# Nanobody substitutions at the interface with a cupin domain

The target is a cupin type-2 domain-containing protein from Actinomycetota.

Target sequence: MAVIHADDARRSETPGGVMTTLASPTQGGASRALWKVEAKPGAEGPVHDFDVEQVWSWVAGAATVELGGERFEVTAGDTVVMPARTVRRVLADPATGYTAVVTAAAGARAFAADGTEYGVPPWIA

Starting nanobody (binder), numbered sequentially rather than by an antibody scheme: DVQLVESGGGLVQAGGSLGLSCAASGTISSLDLMGWYRQAPGKQREMVATSNVYFPPHYADSAKGRFTISRDNAKNTVYLQMNSLKPEDTAVYYCNYLDYKSVDSYDKYWGQGTQVTVSS

Here is the predicted structure of the unmutated complex.
């Protein structure tokens, strides 16, 4: 097993920012996925859930998290455990955006609130 | 209130191609999820393809490799390009839109449907 250098990490661009795969089944052969989210100031993330737990740790900026009917603010240093099958949306701070590192079990599948499957996102695959 | 208008259905020979479009209009809160479903006679409505602004498109196994969903967010329109059509693709095709009001509140809208008939 060798180091996964930052220049080799897979990047997935979205309208709200960039997802960088740090480790995953297809990047390093990991049994878990680890990725970085860099959200633009004011970006509104999608309403969705996953079939497995996610752990979000903020390393820069701030966000408002909507999770399972709760709404709260996070800043750098904060960590949120997002349970499986719990609808969420992450709203980037309008001035700073945010950077977070996120992990989940390999093969995590995303869903819309009505159960429509989105599949395994490329930053997790 | 949201209205969905499908177009592009028709009769096509097996092996042919057909393009569907669906335009959403009205009071739209968020444009997160649009998609295509179909219902053949005597069968339940099934997902064909879904599109949103954040995740890659998702396809049913029966559509993978033959169908392509795309969208034009400026026009609130979703498209379905269907290639290599087979008689078993014959169905009424419905556009669907999920309009989120909040994380826990959404409305689901359906179009009237457009008939696709694939002759052998």
């Amino acid at each position: 097993m060798a180091v996964i250098h930052a220049d080799d990490a897979r990047r997935s661009e979205t309208p709200g920012g960039v997802m960088t795969t740090l480790a995953s089944p297809t990047q390093g052969g990991a049994s878990r996925a680890l990725w970085k989210v860099e959200a633009k100031p004011g970006a509104e993330g999608p309403v969705h859930d996953f079939d497995v737990e996610q752990v979000w740790s903020w390393v820069a900026g701030a966000a408002t998290v909507e999770l399972g009917g709760e709404r709260f603010e996070v800043t750098a240093g904060d960590t949120v455990v997002m349970p499986a099958r719990t609808v969420r949306r992450v709203l980037a701070d309008p001035a700073t955006g945010y950077t977070a590192v996120v992990t989940a079990a390999a093969g995590a599948r995303a869903f819309a609130a009505d159960g429509t499957e989105y599949g395994v996102p490329p930053w997790i695959a | 209130d949201v209205q969905l208008v499908e177009s592009g259905g028709g009769l096509v020979q097996a092996g042919g191609s057909l393009g569907l479009s669906c335009a959403a209009s009205g009071t739209i809160s968020s444009l997160d999820l649009m998609g295509w479903y179909r219902q053949a006679p005597g069968k339940q409505r099934e997902m064909v393809a879904t599109s949103n602004v954040y995740f890659p498109p998702h396809y049913a196994d029966s559509a993978k490799g033959r169908f392509t969903i795309s969208r034009d967010n400026a026009k609130n329109t979703v498209y379905l390009q269907m290639n290599s059509l087979k008689p078993e693709d014959t169905a009424v095709y419905y556009c669907n839109y999920l309009d989120y009001k909040s994380v826990d509140s959404y409305d689901k809208y359906w179009g009237q449907g457009t008939q696709v008939t694939v002759s052998s």

All structures and binding effects described here are computer predictions, not laboratory measurements.

## CDR2 and CDR3 around target Pro15, Val47 and Tyr118

With isoleucine in place of Val53 in the binder's CDR2, predicted binding is essentially unchanged. Valine only grazes target Pro15, and the longer isoleucine rests against it more fully. The added contact brings no evident benefit, so the starting sequence remains the current lead.

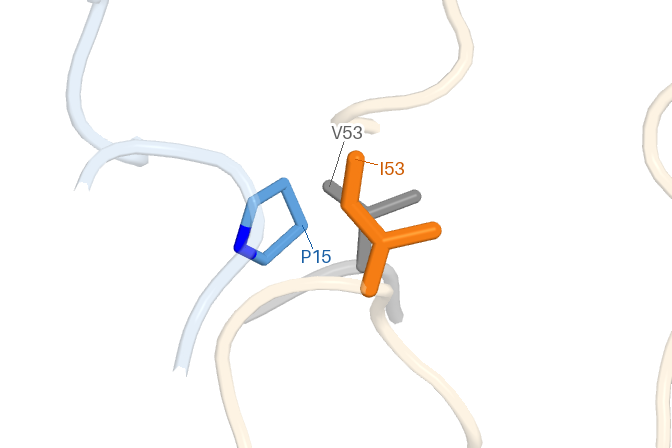
Isoleucine in place of Val53 beside target Pro15, with the old side chain gray, the new one orange and the target blue. Dashes in these pictures mark polar contacts in a single prediction; only those that persist from model to model count as bonds in the text.

Threonine in place of Tyr100, in CDR3, is expected to enhance affinity greatly. Tyrosine contacts target Val47 and Ala113 and hydrogen-bonds to the Ala113 backbone. Threonine keeps only the Val47 contact, and binder Thr50 also loses its packing with target Thr116. These losses do not explain the gain, although the aromatic ring may be too bulky for the site. This design becomes the current lead.

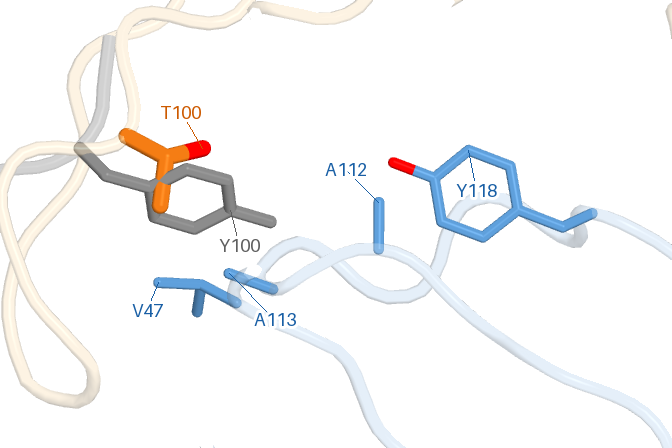
Threonine in place of Tyr100, with target Val47, Ala112, Ala113 and Tyr118.

Isoleucine in place of the new Thr100 leaves predicted binding about the same. Both β-branched side chains lie against target Val47, which suggests that the threonine hydroxyl is dispensable. The current lead keeps threonine.

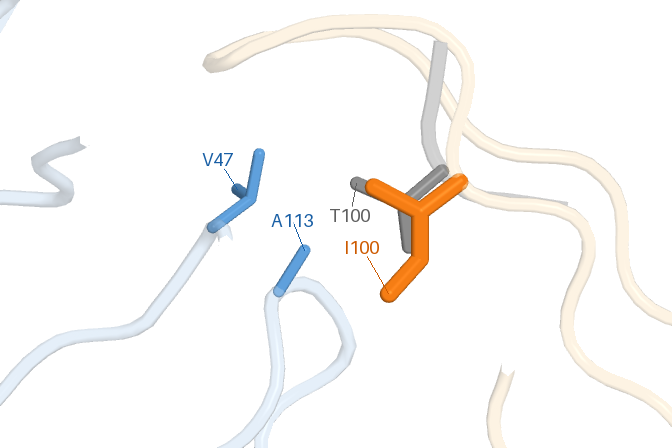
Isoleucine in place of Thr100, with target Val47 and Ala113.

Serine in place of Asn52, together with threonine in place of Asp104, is predicted to be helpful. In CDR2, the smaller serine retains the contact with target Tyr118. In CDR3, threonine removes a negative charge and, like aspartate, only skims target Gly69. The contacts reveal neither why the pair helps nor which substitution matters, and both enter the current lead.

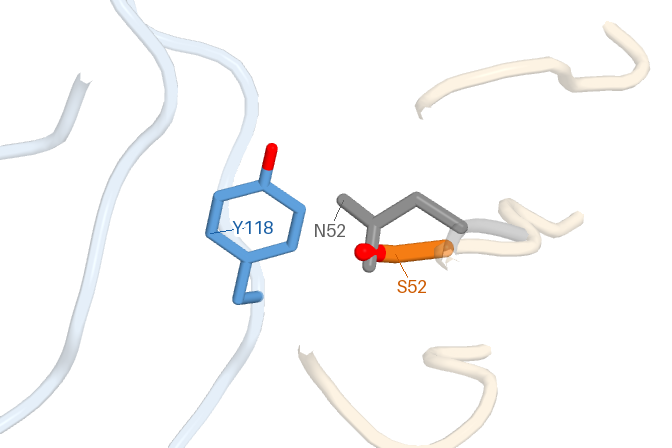
Serine in place of Asn52, beside target Tyr118.

## Contacts with the target loops at 114–118 and 44–46

The next design has arginine in place of Leu33, asparagine in place of both Thr50 and His58, and tryptophan in place of Lys101. Predicted binding is reduced. In CDR1, Arg33 keeps leucine's contacts with target Thr116 and Tyr118, adding a hydrogen bond to Thr116 and a salt bridge to Asp114. Position 50 remains marginal, while Asn58 gains a hydrogen bond to the target Glu117 backbone. The backbone of Trp101 bonds to target Arg89, which lysine only brushes, but binder Val103 loses contact with target Val47. The new polar bonds may not repay the cost of displacing water, though no single cause is isolated. The design is set aside.

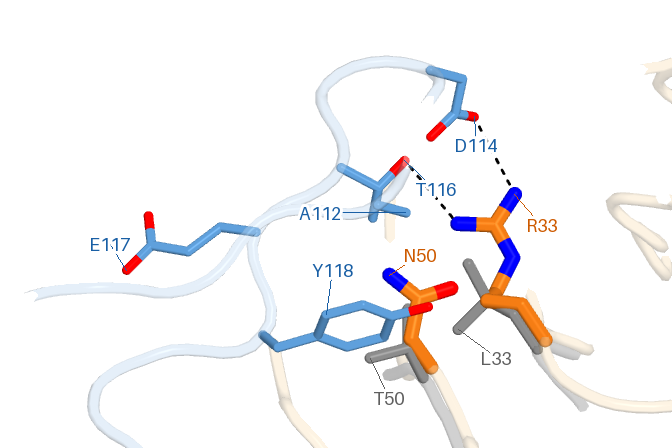
Arginine in place of Leu33 and asparagine in place of Thr50, with target Asp114, Thr116, Glu117 and Tyr118.

Arginine in place of Tyr54, in CDR2, is expected to reduce affinity sharply. Tyrosine lies against target Pro15, Gly45 and Pro46 and hydrogen-bonds to the Glu44 backbone. The arginine variant cannot be placed reliably on the target, so its contacts are unknown. A flexible, charged chain is probably a poor substitute for a flat ring on this proline- and glycine-rich surface. Tyrosine stays.

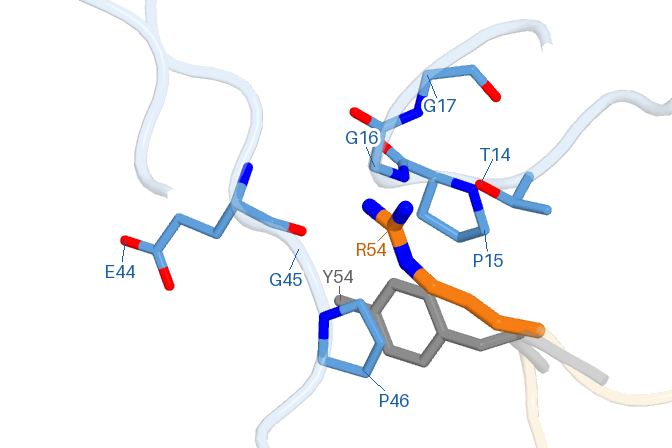
Arginine in place of Tyr54, overlaid on the earlier design's pose, with target Pro15, Glu44, Gly45 and Pro46.

On its own, asparagine in place of His58 is predicted to be harmless, with no clear benefit. Histidine's contacts with target Glu117 and Tyr118 give way to a hydrogen bond with the Glu117 backbone, apparently an even trade for this CDR2 position. The current lead is unchanged.

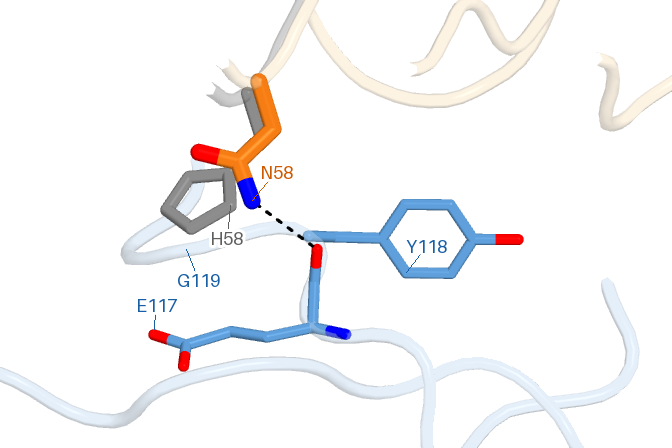
Asparagine in place of His58, with target Glu117, Tyr118 and Gly119.

## The three CDRs and their target contacts

Another design combines proline in place of Leu33, asparagine in place of His58, isoleucine in place of Thr100 and glycine in place of Val103. Predicted binding is improved. Pro33 gives up leucine's contact with target Thr116 and only grazes Tyr118. Asn58 bonds to the target Glu117 backbone while touching Tyr118, and Ile100 stays against target Val47. Gly103 sheds valine's packing with target Val47, Glu66, Val87 and Arg88.

Elsewhere, binder Leu31 reaches target Pro15, binder Thr50 meets target Tyr118, and the binder Lys101 backbone bonds to target Arg89. Because Asn58 and Ile100 are each neutral alone, Pro33 or Gly103 may be letting the loops settle differently, but the gain belongs to the combination. All four substitutions pass into the current lead.

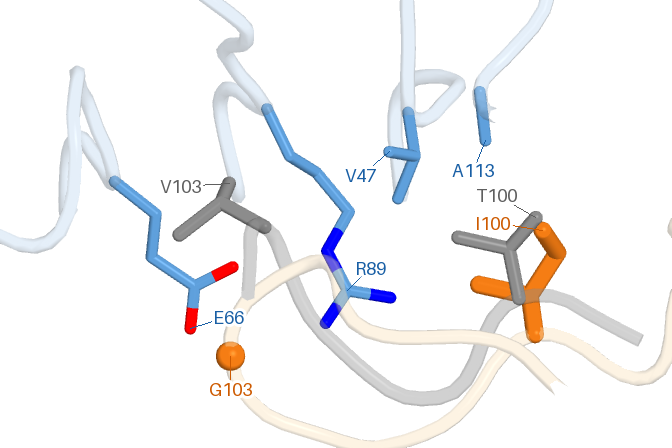
Glycine in place of Val103 and isoleucine in place of Thr100, with the old binder overlaid on the new pose near target Val47, Glu66, Arg89 and Ala113.

Tryptophan in place of Phe55, paired with serine in place of Thr104, is predicted to be harmful. Phe55, in CDR2, sits among target Pro46, His48, Ala110, Tyr118, Pro121 and Trp123, and tryptophan keeps these neighbors while also reaching target Phe50. In the current lead, Thr104 rests against target Val47, Glu66 and Val87. Serine keeps the Val47 contact and hydrogen-bonds to Glu66, but loses Val87. Either a crowded pocket or the missing threonine methyl group could account for the decline, and neither substitution is kept.

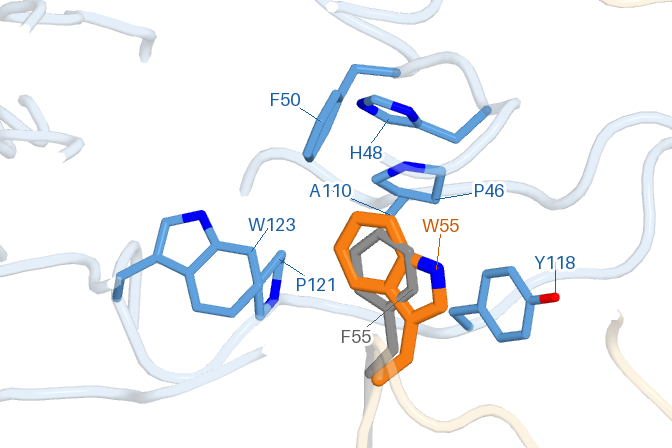
Tryptophan in place of Phe55, with target Pro46, His48, Phe50, Ala110, Tyr118, Pro121 and Trp123.

With leucine in place of Tyr106, in CDR3, predicted binding is greatly reduced. Both residues touch target Ala113 and Asp114. Binder Asn58 gains packing with target Glu117, while binder Thr50 parts from target Tyr118 and binder Thr104 from target Glu66. These modest shifts do not fully explain the loss, but the broad tyrosine ring may support CDR3 in a way leucine cannot. Tyrosine is retained.

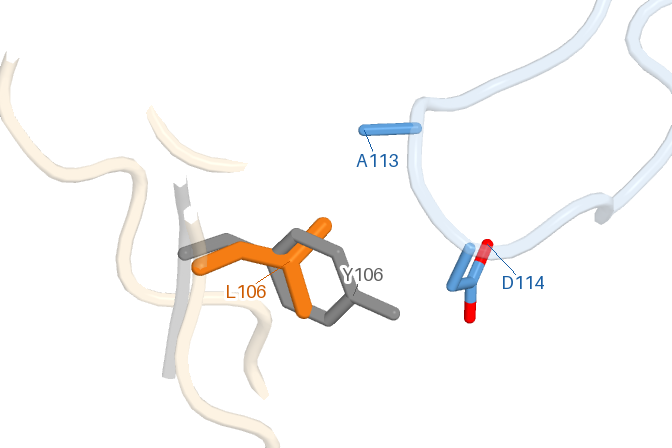
Leucine in place of Tyr106, with target Ala113 and Asp114.

A design with isoleucine in place of Val53, asparagine in place of Lys101, glutamate in place of Thr104 and serine in place of Tyr106 is expected to reduce affinity severely. It yields no dependable binding geometry, so the fate of the contacts these positions make with target Pro15, Arg89, Val47 and Ala113, among others, is unknown. Ile53 is harmless in the starting sequence. Loss of the Tyr106 ring is a plausible cause, given the leucine result, and Glu104 could also be repelled by target Glu66. The current lead stands.

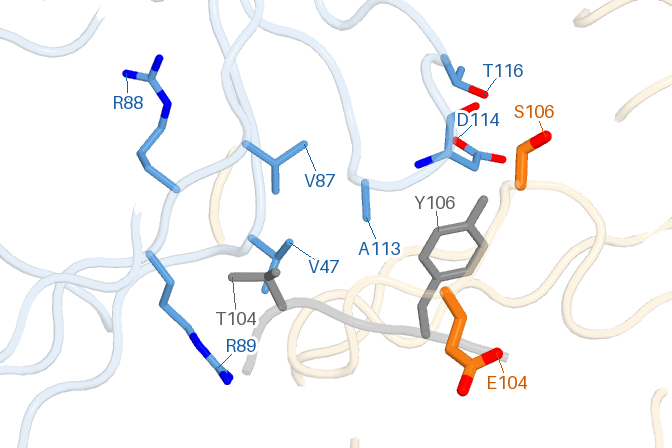
Glutamate in place of Thr104 and serine in place of Tyr106, overlaid on the earlier design's pose, with target Val47, Val87, Arg88, Ala113 and Asp114.

## CDR2 positions 52–58 and partner sites in CDR3

Aspartate in place of Ser52 with arginine in place of Ile100 is predicted to be very harmful. Asp52 adds a hydrogen bond to the existing contact with target Tyr118. Arg100 keeps the target Val47 contact and extends to Pro46, and the binder Gly103 backbone bonds to target Arg89. Despite these additions, both new charges lack a salt-bridge partner on the target and may be costly to bury. The pair is dropped.

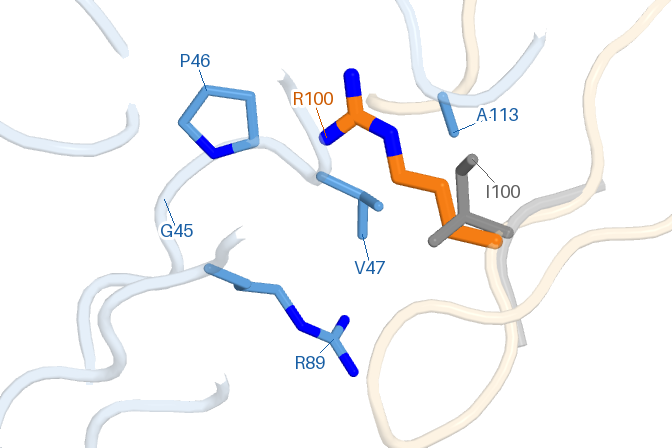
Arginine in place of Ile100, with target Gly45, Pro46, Val47, Arg89 and Ala113.

When aspartate in place of Ser52 is instead combined with glycine in place of Pro56, predicted binding is again strongly reduced. Asp52 forms the same bond to target Tyr118. Glycine loses proline's contact with target Pro122 and may loosen CDR2, while binder Thr104 loses contact with target Glu66. Aspartate is common to both designs and therefore suspect, though it is never tested alone. Neither substitution is adopted.

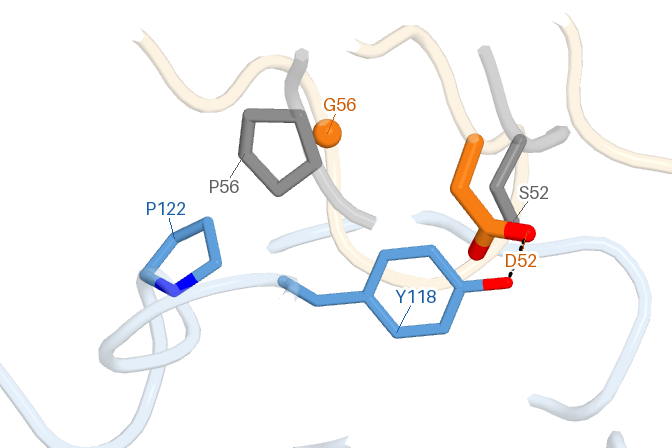
Aspartate in place of Ser52 and glycine in place of Pro56, with target Tyr118 and Pro122.

Glycine in place of Ser52, asparagine in place of Tyr54, leucine in place of Pro56 and isoleucine in place of Thr104 are together expected to reduce affinity greatly. The complex is too uncertain for new contacts to be assigned. The design removes both the ring that covers target Pro15 and Pro46 and the rigid proline beside target Pro122, which may undermine CDR2, although individual effects cannot be separated. It is discarded.

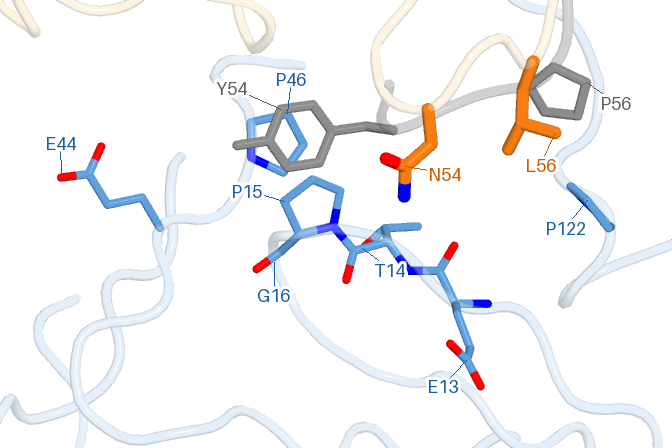
Asparagine in place of Tyr54 and leucine in place of Pro56, overlaid on the earlier design's pose, with target Pro15, Glu44, Pro46 and Pro122.

Aspartate in place of Tyr54 is predicted to be harmful. It keeps the contact with target Pro46, touches Thr14 and bonds to the Gly16 backbone, but gives up Pro15, Gly45 and the bond to Glu44. The binder Gly103 backbone also bonds to target Arg89. As with arginine, a charged group appears unable to replace the ring's broad contact, so tyrosine remains.

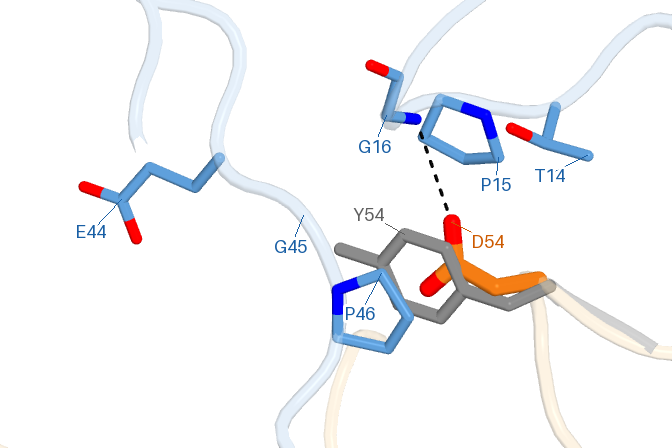
Aspartate in place of Tyr54, with target Thr14, Pro15, Gly16, Glu44, Gly45 and Pro46.

With arginine in place of Asn58 and valine in place of Gly103, predicted binding is reduced. Arg58 forms a salt bridge with target Glu117 but loses asparagine's backbone bond and Tyr118 contact. Val103 regains packing with target Glu66, Val87 and Arg88. Meanwhile, binder Thr50, Lys101 and Thr104 lose their respective interactions with target Tyr118, Arg89 and Val47. This partly reverses the rearrangement that accompanies Gly103, suggesting that valine may obstruct it, though arginine could also contribute. The design is not carried forward.

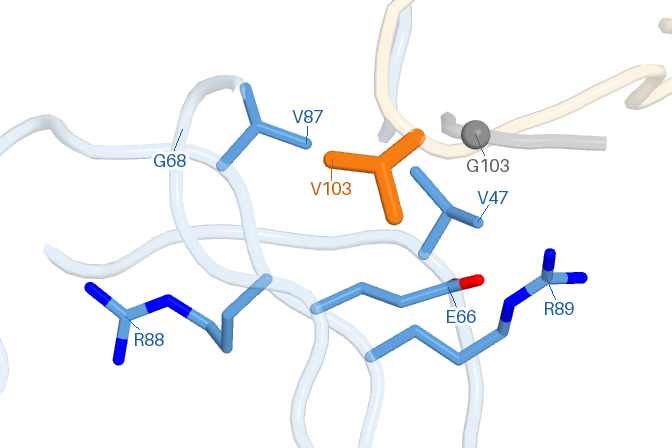
Valine in place of Gly103, with the old binder overlaid on the new pose near target Val47, Glu66, Val87, Arg88 and Arg89.

## What the predictions favor

The best design overall carries Pro33, Ser52, Asn58, Ile100, Gly103 and Thr104. Its interface is modelled with confidence, and its predicted binding is greatly improved over the start.

Its sequence is: DVQLVESGGGLVQAGGSLGLSCAASGTISSLDPMGWYRQAPGKQREMVATSSVYFPPNYADSAKGRFTISRDNAKNTVYLQMNSLKPEDTAVYYCNYLDIKSGTSYDKYWGQGTQVTVSS

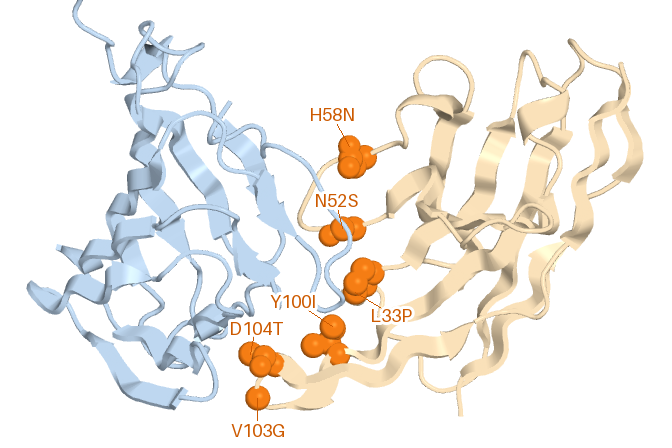
The whole final complex, with the target pale blue, the binder pale orange and side chains that differ from the start as orange spheres.

The predictions favor an aromatic and proline stretch in CDR2. Binder Tyr54 covers target Pro15, Gly45 and Pro46 and bonds to the Glu44 backbone. Binder Phe55 occupies the largely hydrophobic pocket that includes target His48, Pro121 and Trp123, and binder Pro56 meets target Pro122. Tyr54 is supported by single substitutions, whereas the evidence for Phe55 and Pro56 comes from combinations. Near target Tyr118, the favored binder residues are a small, neutral serine at 52 and either asparagine or histidine at 58.

In CDR3, the predictions favor threonine or isoleucine at 100 against target Val47, and tyrosine at 106 against target Ala113 and Asp114. Gly103 and Thr104 suit the surface around target Glu66 and Val87, although neither is tested alone. Binder Tyr37 hydrogen-bonds to target Thr116 and binder Lys108 forms a salt bridge with target Asp114, but neither is varied.

The predictions argue against replacing Tyr54 or Tyr106 with the non-aromatic residues tried, and against a bulky tyrosine at 100. Designs that introduce a charge at binder position 33, 52, 54, 58, 100 or 104 all have reduced predicted binding, though only at 54 is that effect isolated. On this target, side-chain fit appears to be a better guide to predicted affinity than added hydrogen bonds or salt bridges.